Side-chain changes at a nanobody interface with a Bacteroidota thioredoxin

The binder, a 123-residue nanobody, covers a surface of Bacteroidota thioredoxin made up of a helix lined with glutamates, the nonpolar loop leading into it, and flanking segments from near each end of the chain. All structures here are computed, and every effect on binding is a judgment from a predicted interface, not a measurement.

Target sequence: MKYLRTNIQEIETAAELQKIINENENVMVCCGRMGPMCIPVYEIMEELEEEYDNVKFYSMAFDSPESNVIRSAPECRGFMGLPFTMYYKDGKVAKATTSIQSMPQVKANLDEYLS

Starting binder sequence: EVQLVESGGGVVQPGGSLRLSCAASGFTFSDYLMYWYRQAAGIERELIAAILRRGNTIYVDSVKGRFTISRDNSENTMYLQMNSLRAEDTGLYYCARLDIYETPGGASAKIIWGQGTLVTVSS

Co-folded model of the target and the binder:
């Protein structure tokens, strides 16, 4: 069941997440809600999907039990706001951010960590 | 100065329709995603719809299929067409612009609100 009604593909299960990050070199996952701080990040990802052919972009519902692997990740310790955004390189977390991000900040992370 | 001015609220019977407008000024309207919120008495404001810069639309489940958000960038105006109105749709309706700004250590946001327009759905 999909919780996030965006143009970004939604990951529904922990097993699906694991498969995606194992099968793709560069993956960005935005774990959030349909709230005002998450929607701008989904919009940024939708636009950057056209520019970054080397990156796979996904969303995942924060309130799903299946996203506990993201919510409990050591890289997210101390995060205070949604979304939790994960940058996976070769199946491992290379960067994580909390709360709203700007277009320049997302681009900088893609360029630095998912090149 | 950034201003958002809502209009079009009023009293309507259940099953009726209203069209709300949000006139924007003081900024480049087409550069921003825009929101509609509503606030019923005794409840926090709730997001009900969003329209992205490229025109993609997002709705909460309680209004999906009944409400349509739209924008006219040449008129600097956002709209909310409300059909099949119900008593629970009664409330103060706000348009909103989200500002994203970079801070040391990250990004932050501020919501810029209009003054609101009252919608009353009663028999």

Numbering is sequential along each chain and follows no antibody scheme. At the start, binder CDR1 lies against target P36, I39, P40 and E43, while CDR2 spans from target M34 to the acidic E43, E47 and E50. CDR3 covers target M37, P40 and the stretch from I100 to Q105. Each trial is made on the running best, initially the starting design, and compared with it.

Trial 1. The predicted outcome of N56S, in CDR2, is no real change in binding to the target. Binder N56 only grazes target N7 and E46, whereas serine forms a hydrogen bond to E46. Nearby, binder D61 comes against target R5, and binder K64 no longer sits close to that like charge. These adjustments bring no clear net benefit, and the starting design remains the running best.

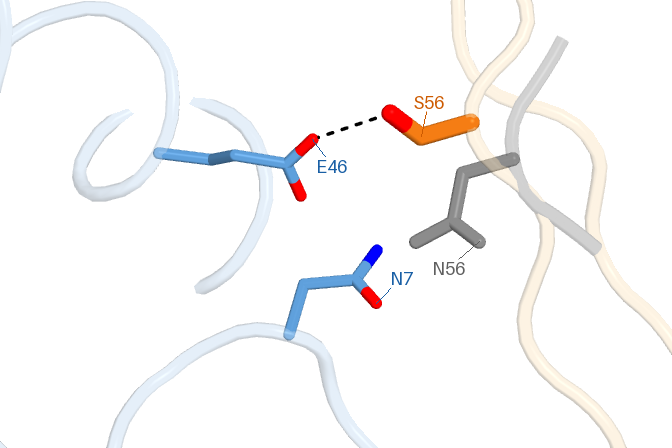
N56S beside target N7 and E46, with the old side chain in gray, the new one in orange and target residues in blue. Dashes in these pictures mark polar contacts in a single prediction; the discussion ignores those that don't recur across predictions.

Trial 2. Predicted affinity following I58L, in CDR2, turns out higher. Leucine keeps the isoleucine's contacts with target M34 and I39 and also reaches T6. Binder L47 and I111 pick up target I39 and P36, respectively, although CDR3 gives up some packing on target I100, S102 and Q105. Moving the side-chain branch one carbon outward probably suits this largely nonpolar patch. I58L is carried forward.

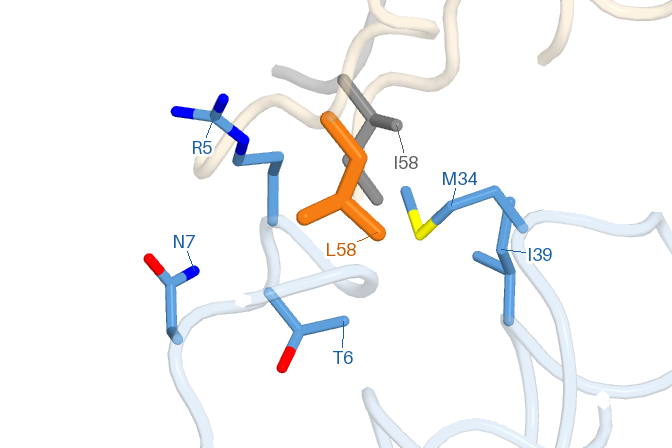
I58L among target R5, T6, N7, M34 and I39.

Trial 3. Where R54Y in CDR2 and I100M in CDR3 are made together, the binder's modelled affinity slips. Tyrosine still rests against target E47 but cannot replace the arginine's salt bridge to E50. Methionine keeps contact with target I100 and trades P40 for S102. The lost charge pair is a plausible cause, though the two changes are not separated. Neither is kept.

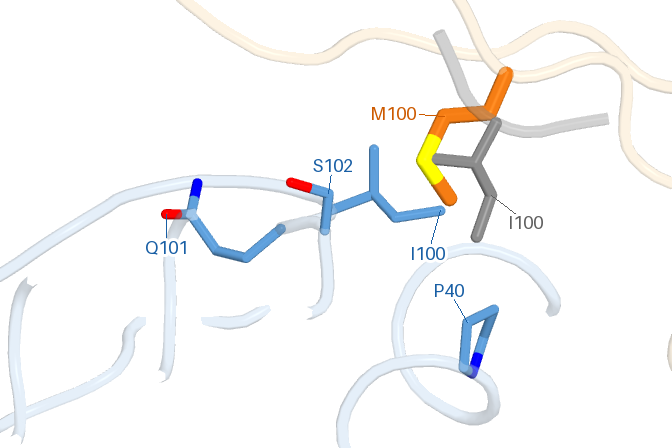
Binder I100M with target P40, I100, Q101 and S102.

Trial 4. The computed outcome of R53N in CDR2 with A107G in CDR3 is a large loss of binding. In the running best, binder R53 holds target E43 through a salt bridge and a backbone hydrogen bond, and binder A107 lies against target I100 and Q101. The variant cannot be placed reliably on the target, so its contacts are unknown. Removing the charge, loosening the loop with glycine, or both could be responsible, and the pair is dropped.

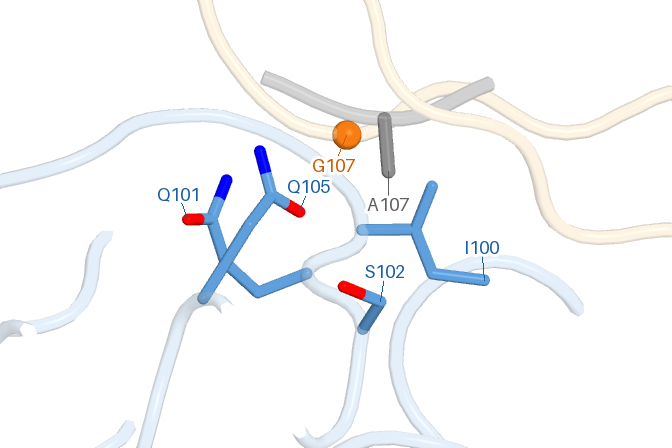
A107G near target I100, Q101, S102 and Q105.

Trial 5. Expected affinity following the CDR2 changes N56S and L58R turns out lower. Binder N56 hydrogen-bonds to target E46 in the running best, while serine here only brushes N7. Arginine retains the leucine's contacts with target T6, M34 and I39 and adds a salt bridge to E46, but the bridge between binder D61 and target R5 disappears. A charge beside nonpolar M34 and I39 may cost more than its new pairing returns. Both changes are set aside.

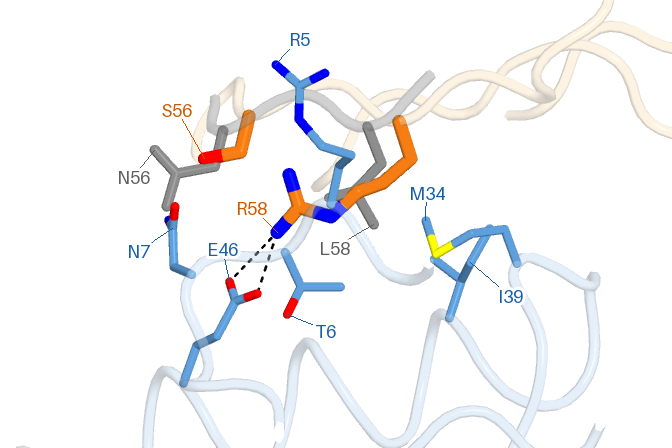
L58R and N56S with target R5, T6, N7, M34, I39 and E46.

Trial 6. Where I100L is made in CDR3, the binder's predicted affinity climbs. The isoleucine touches target P40 and I100, whereas leucine touches only I100, and binder A107 gains contact with target S102. The contacts alone do not explain the gain, though leucine's shape may let the loop settle more comfortably. I100L joins I58L in the running best.

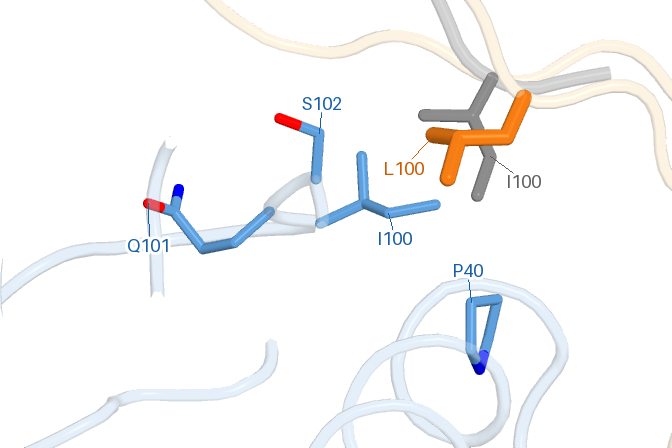
Binder I100L with target P40, I100, Q101 and S102.

Trial 7. The modelled outcome of S108P, in CDR3, is a large loss of binding. Binder S108 makes only marginal contact with target I100, yet the proline variant has no dependable bound position. Proline restricts the backbone and removes its amide hydrogen, so it may distort the loop that presents binder A107 and A109 to the target. Serine stays.

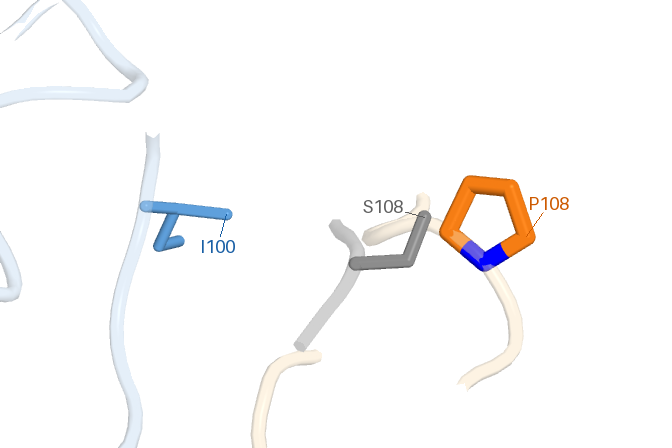
S108P overlaid on the earlier design's pose, next to target I100.

Trial 8. Computed affinity following F29L in CDR1 and N56S in CDR2 turns out higher. Neither residue at binder position 29 touches the target consistently, and S56 preserves the asparagine's hydrogen bond to target E46. Binder G106 gains a backbone hydrogen bond to target Q105, while binder R53 loses a salt bridge to target E47. N56S alone is neutral in trial 1, which hints at an indirect effect of F29L, but that comparison uses a different background. Both changes are carried forward.

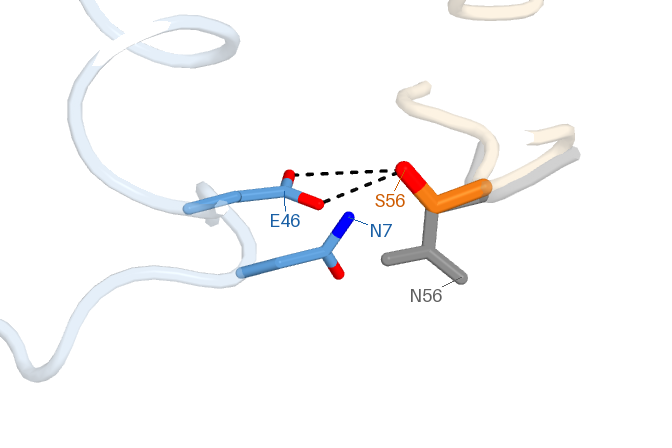
N56S with target N7 and E46.

Trial 9. Where T103V is made in CDR3, the binder's expected affinity is preserved. Threonine only skims target Q105, and the similarly sized valine has no persistent target contact. The hydroxyl therefore seems to contribute little at this edge of the interface. The running best is unchanged.

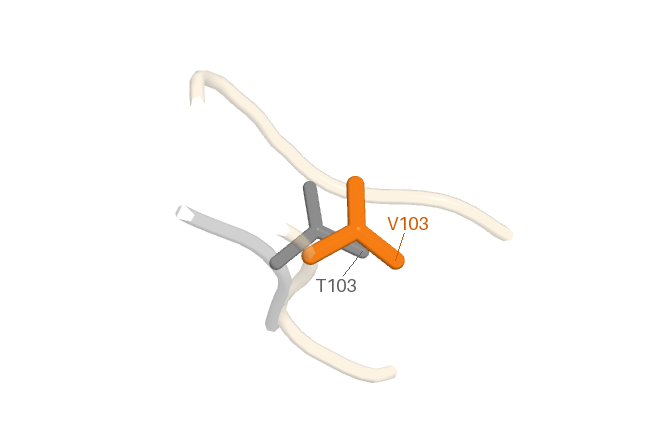
T103V, with no target residue near enough to be drawn.

Trial 10. The predicted outcome of L58I, which restores the original CDR2 residue, is a loss of binding. Leucine contacts target T6, M34 and I39, but isoleucine here keeps only T6, and binder V60 also loses M34. Together with trial 2, this suggests that the patch distinguishes side-chain shape, since the two residues have the same size and similar hydrophobicity. Leucine is retained.

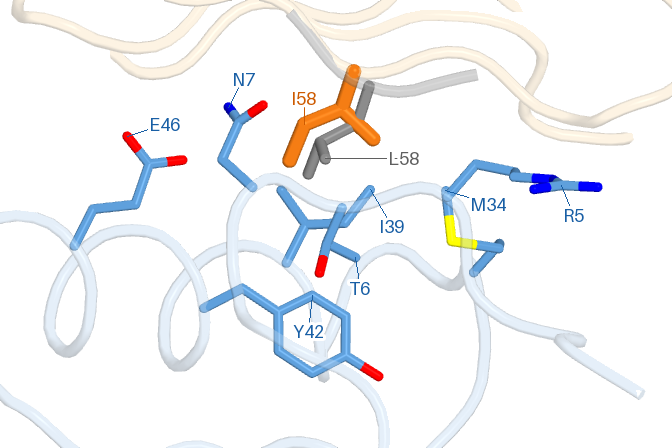
L58I among target R5, T6, N7, M34, I39, Y42 and E46.

Trial 11. Modelled affinity following L98E, in CDR3, turns out much lower. Binder L98 sits against target P40, and the glutamate variant yields no trustworthy arrangement of the complex. A carboxylate would probably shed water against the nonpolar proline ring without finding a partner, and it adds negative charge facing an acidic helix. The change is discarded.

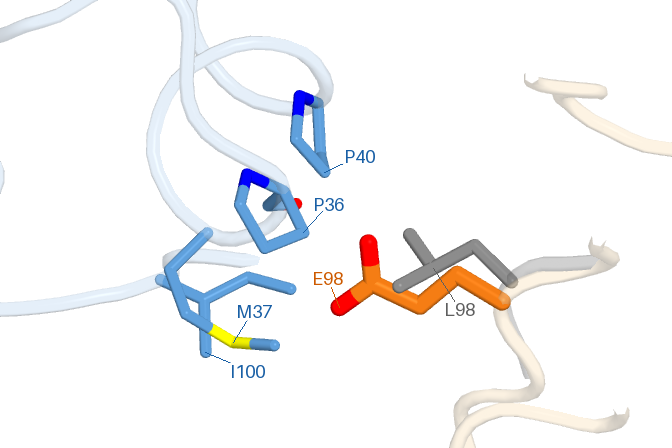
L98E overlaid on the earlier design's pose, with target P36, M37, P40 and I100.

Trial 12. Where L98G is made at the same site, the binder's computed affinity slips. Glycine loses the contact with target P40, which binder L100 now touches. Binder Y35 also loses its hydrogen bond to the backbone of target P36, and binder L33 and L47 lose target I39 and P36, respectively. The leucine's nonpolar bulk thus appears to support the surrounding interface, and L98 is kept.

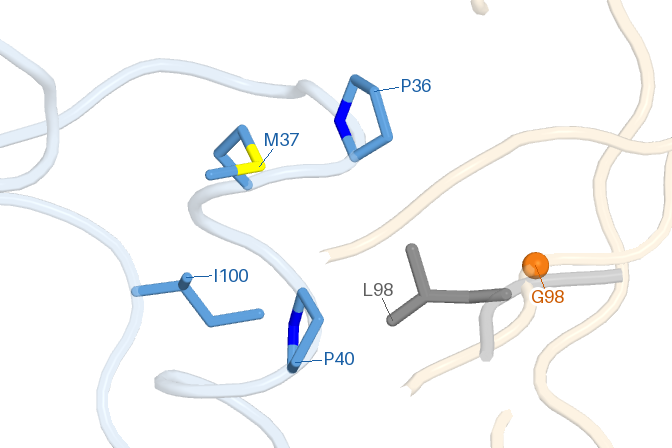
L98G with target P36, M37, P40 and I100.

Trial 13. The expected outcome of R53N in CDR2 with S108L in CDR3 is a large loss of binding. Asparagine maintains the packing and backbone hydrogen bond with target E43, but the salt bridge is gone. Leucine, like serine, scarcely reaches target I100. Binder L33, T57 and V60 lose contacts with target I39, N7 and M34, respectively. Both trials containing R53N fare very poorly, which points toward the missing charge, although neither isolates it. The running best stands.

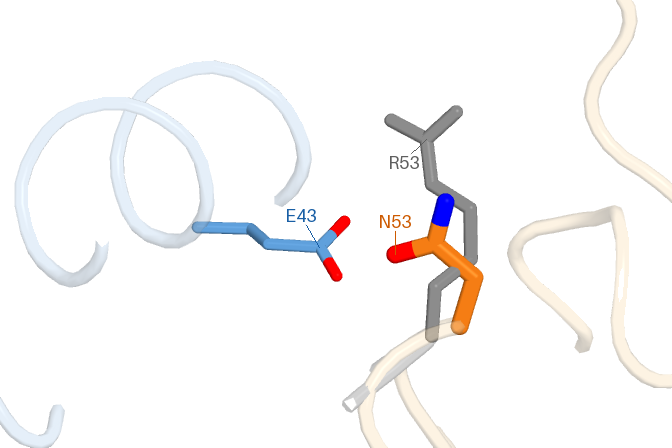
R53N beside target E43.

Trial 14. Predicted affinity following S108T, in CDR3, turns out unchanged. Both residues make only glancing contact with target I100, and no other contact shifts. Threonine is also small and polar, so it probably leaves the loop's shape intact. It is not adopted.

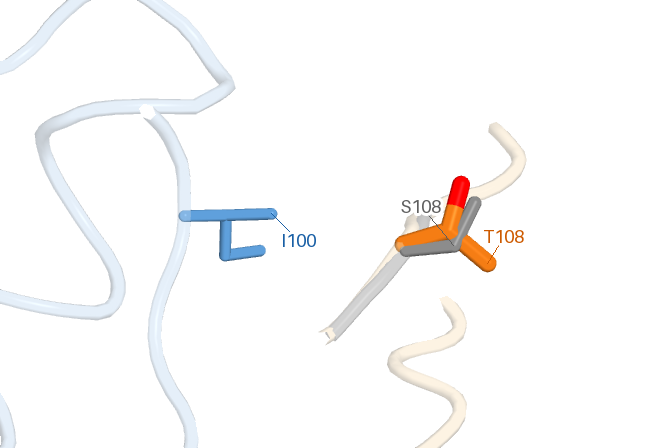
S108T beside target I100.

Trial 15. Where A109M is made in CDR3, the binder's modelled affinity is preserved. Alanine touches target M37, and methionine extends to target P36 and I100 as well, while binder I111 loses P36. The longer side chain may partly take over its neighbor's role, so wider contact need not bring a benefit. A109 remains.

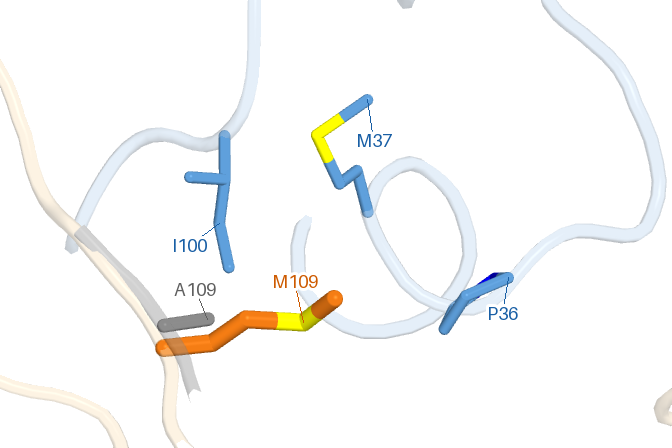
A109M with target P36, M37 and I100.

Trial 16. The computed outcome of Y59L, in CDR2, is no real change in binding. Tyrosine and leucine alike lie at the fringe of target M34, and binder L58 gains a contact with target N7. The aromatic ring seems to matter little to this interface. The running best keeps Y59.

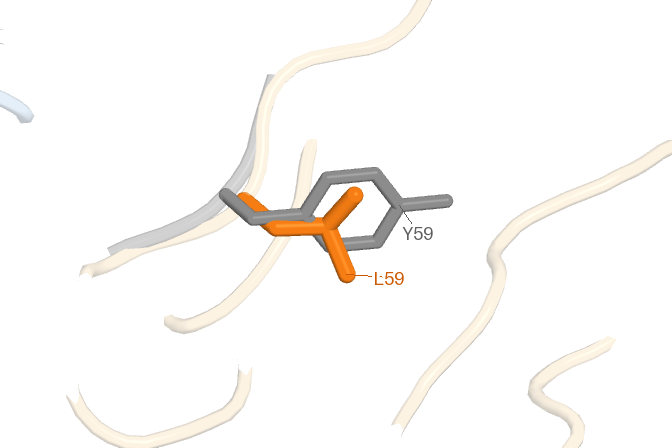
Y59L, with no target residue close enough to be shown.

Trial 17. Expected affinity following L33R in CDR1 and G105N in CDR3 turns out much lower. Arginine stays against target P40 and E43 and forms a salt bridge to E43, but gives up the leucine's contact with I39. Binder G105 lightly touches target Q105, whereas asparagine has no stable contact, and the backbone hydrogen bond to Q105 passes from binder G106 to A107. A charge on nonpolar surface, crowding of binder R53 or an altered CDR3 turn could each contribute. Neither change is kept.

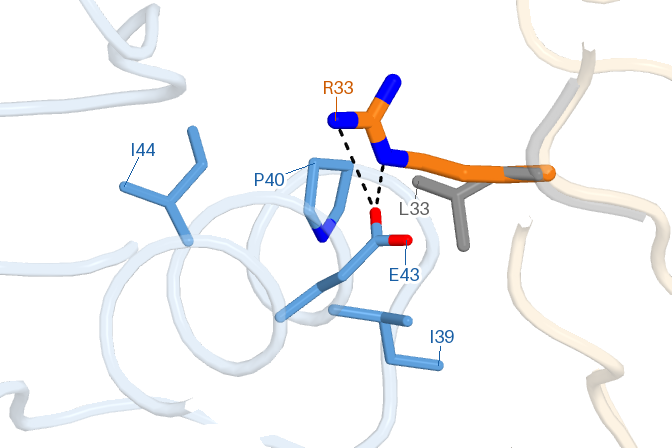
L33R with target I39, P40, E43 and I44.

Trial 18. Where S56R is made in CDR2, the binder's predicted affinity slips. In place of the serine's hydrogen bond to target E46, arginine forms a salt bridge to E46 and a hydrogen bond to N7, and lies against both. However, binder T57 loses its backbone hydrogen bond to target N7, and binder L58 and V60 lose target T6 and M34, respectively. The bulky residue appears to make its contacts at its neighbors' expense. S56 is retained.

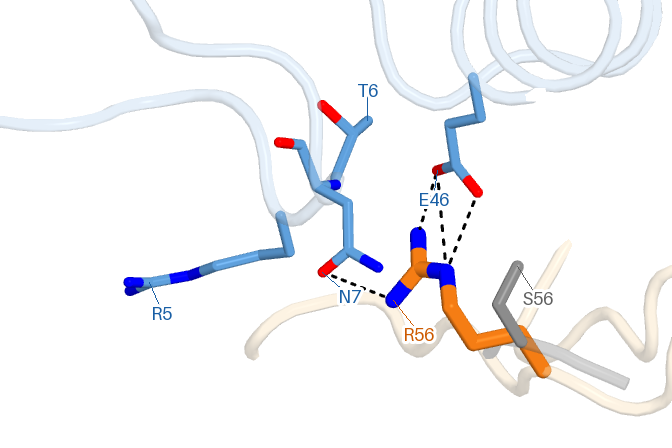
S56R with target R5, T6, N7 and E46.

The overall best design is the one from trial 8, which carries F29L, N56S, I58L and I100L. It is predicted to bind far better than the starting design, and its interface is modelled with confidence.

Final binder sequence: EVQLVESGGGVVQPGGSLRLSCAASGFTLSDYLMYWYRQAAGIERELIAAILRRGSTLYVDSVKGRFTISRDNSENTMYLQMNSLRAEDTGLYYCARLDLYETPGGASAKIIWGQGTLVTVSS

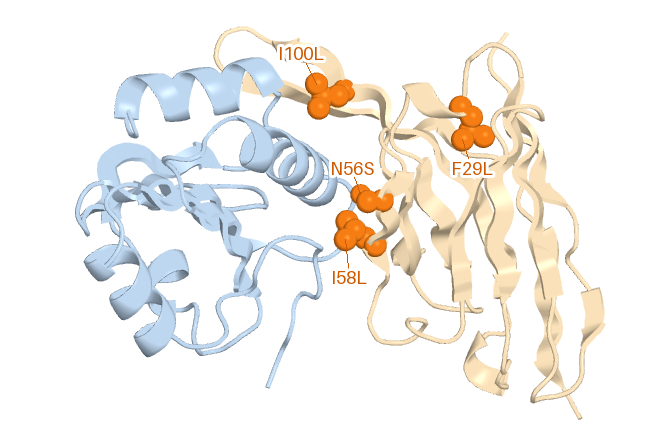
The whole final complex, with the target in pale blue, the binder in pale orange and the side chains changed by F29L, N56S, I58L and I100L as orange spheres.

The predictions favor a binder that covers target M34, P36, M37, I39 and P40 with well-fitted nonpolar side chains. Binder L33, L47, L58 and L98 supply much of this cover, and Y35 adds a hydrogen bond to the backbone of target P36. Leucine is preferred to isoleucine at binder position 58, and also at position 100, which faces target I100 and S102. Binder position 98 does better with nonpolar bulk than with an acid or no side chain.

Along the acidic helix, the favored designs keep binder R53 paired with target E43 and binder R54 with target E47 and E50, though the evidence for both comes from combined changes. A small polar residue at binder position 56 suits target E46 and leaves room for the backbone bond between binder T57 and target N7. In CDR3, the small G106 and A107 lie against target Q105, I100 and Q101, while binder positions 59, 103 and 109 tolerate the substitutions tried, as position 108 does threonine. The predictions argue against proline at binder position 108 and against adding arginine simply because a glutamate is within reach: the variants with arginine at positions 33, 56 or 58 each form a new salt bridge, yet all are predicted to bind less well.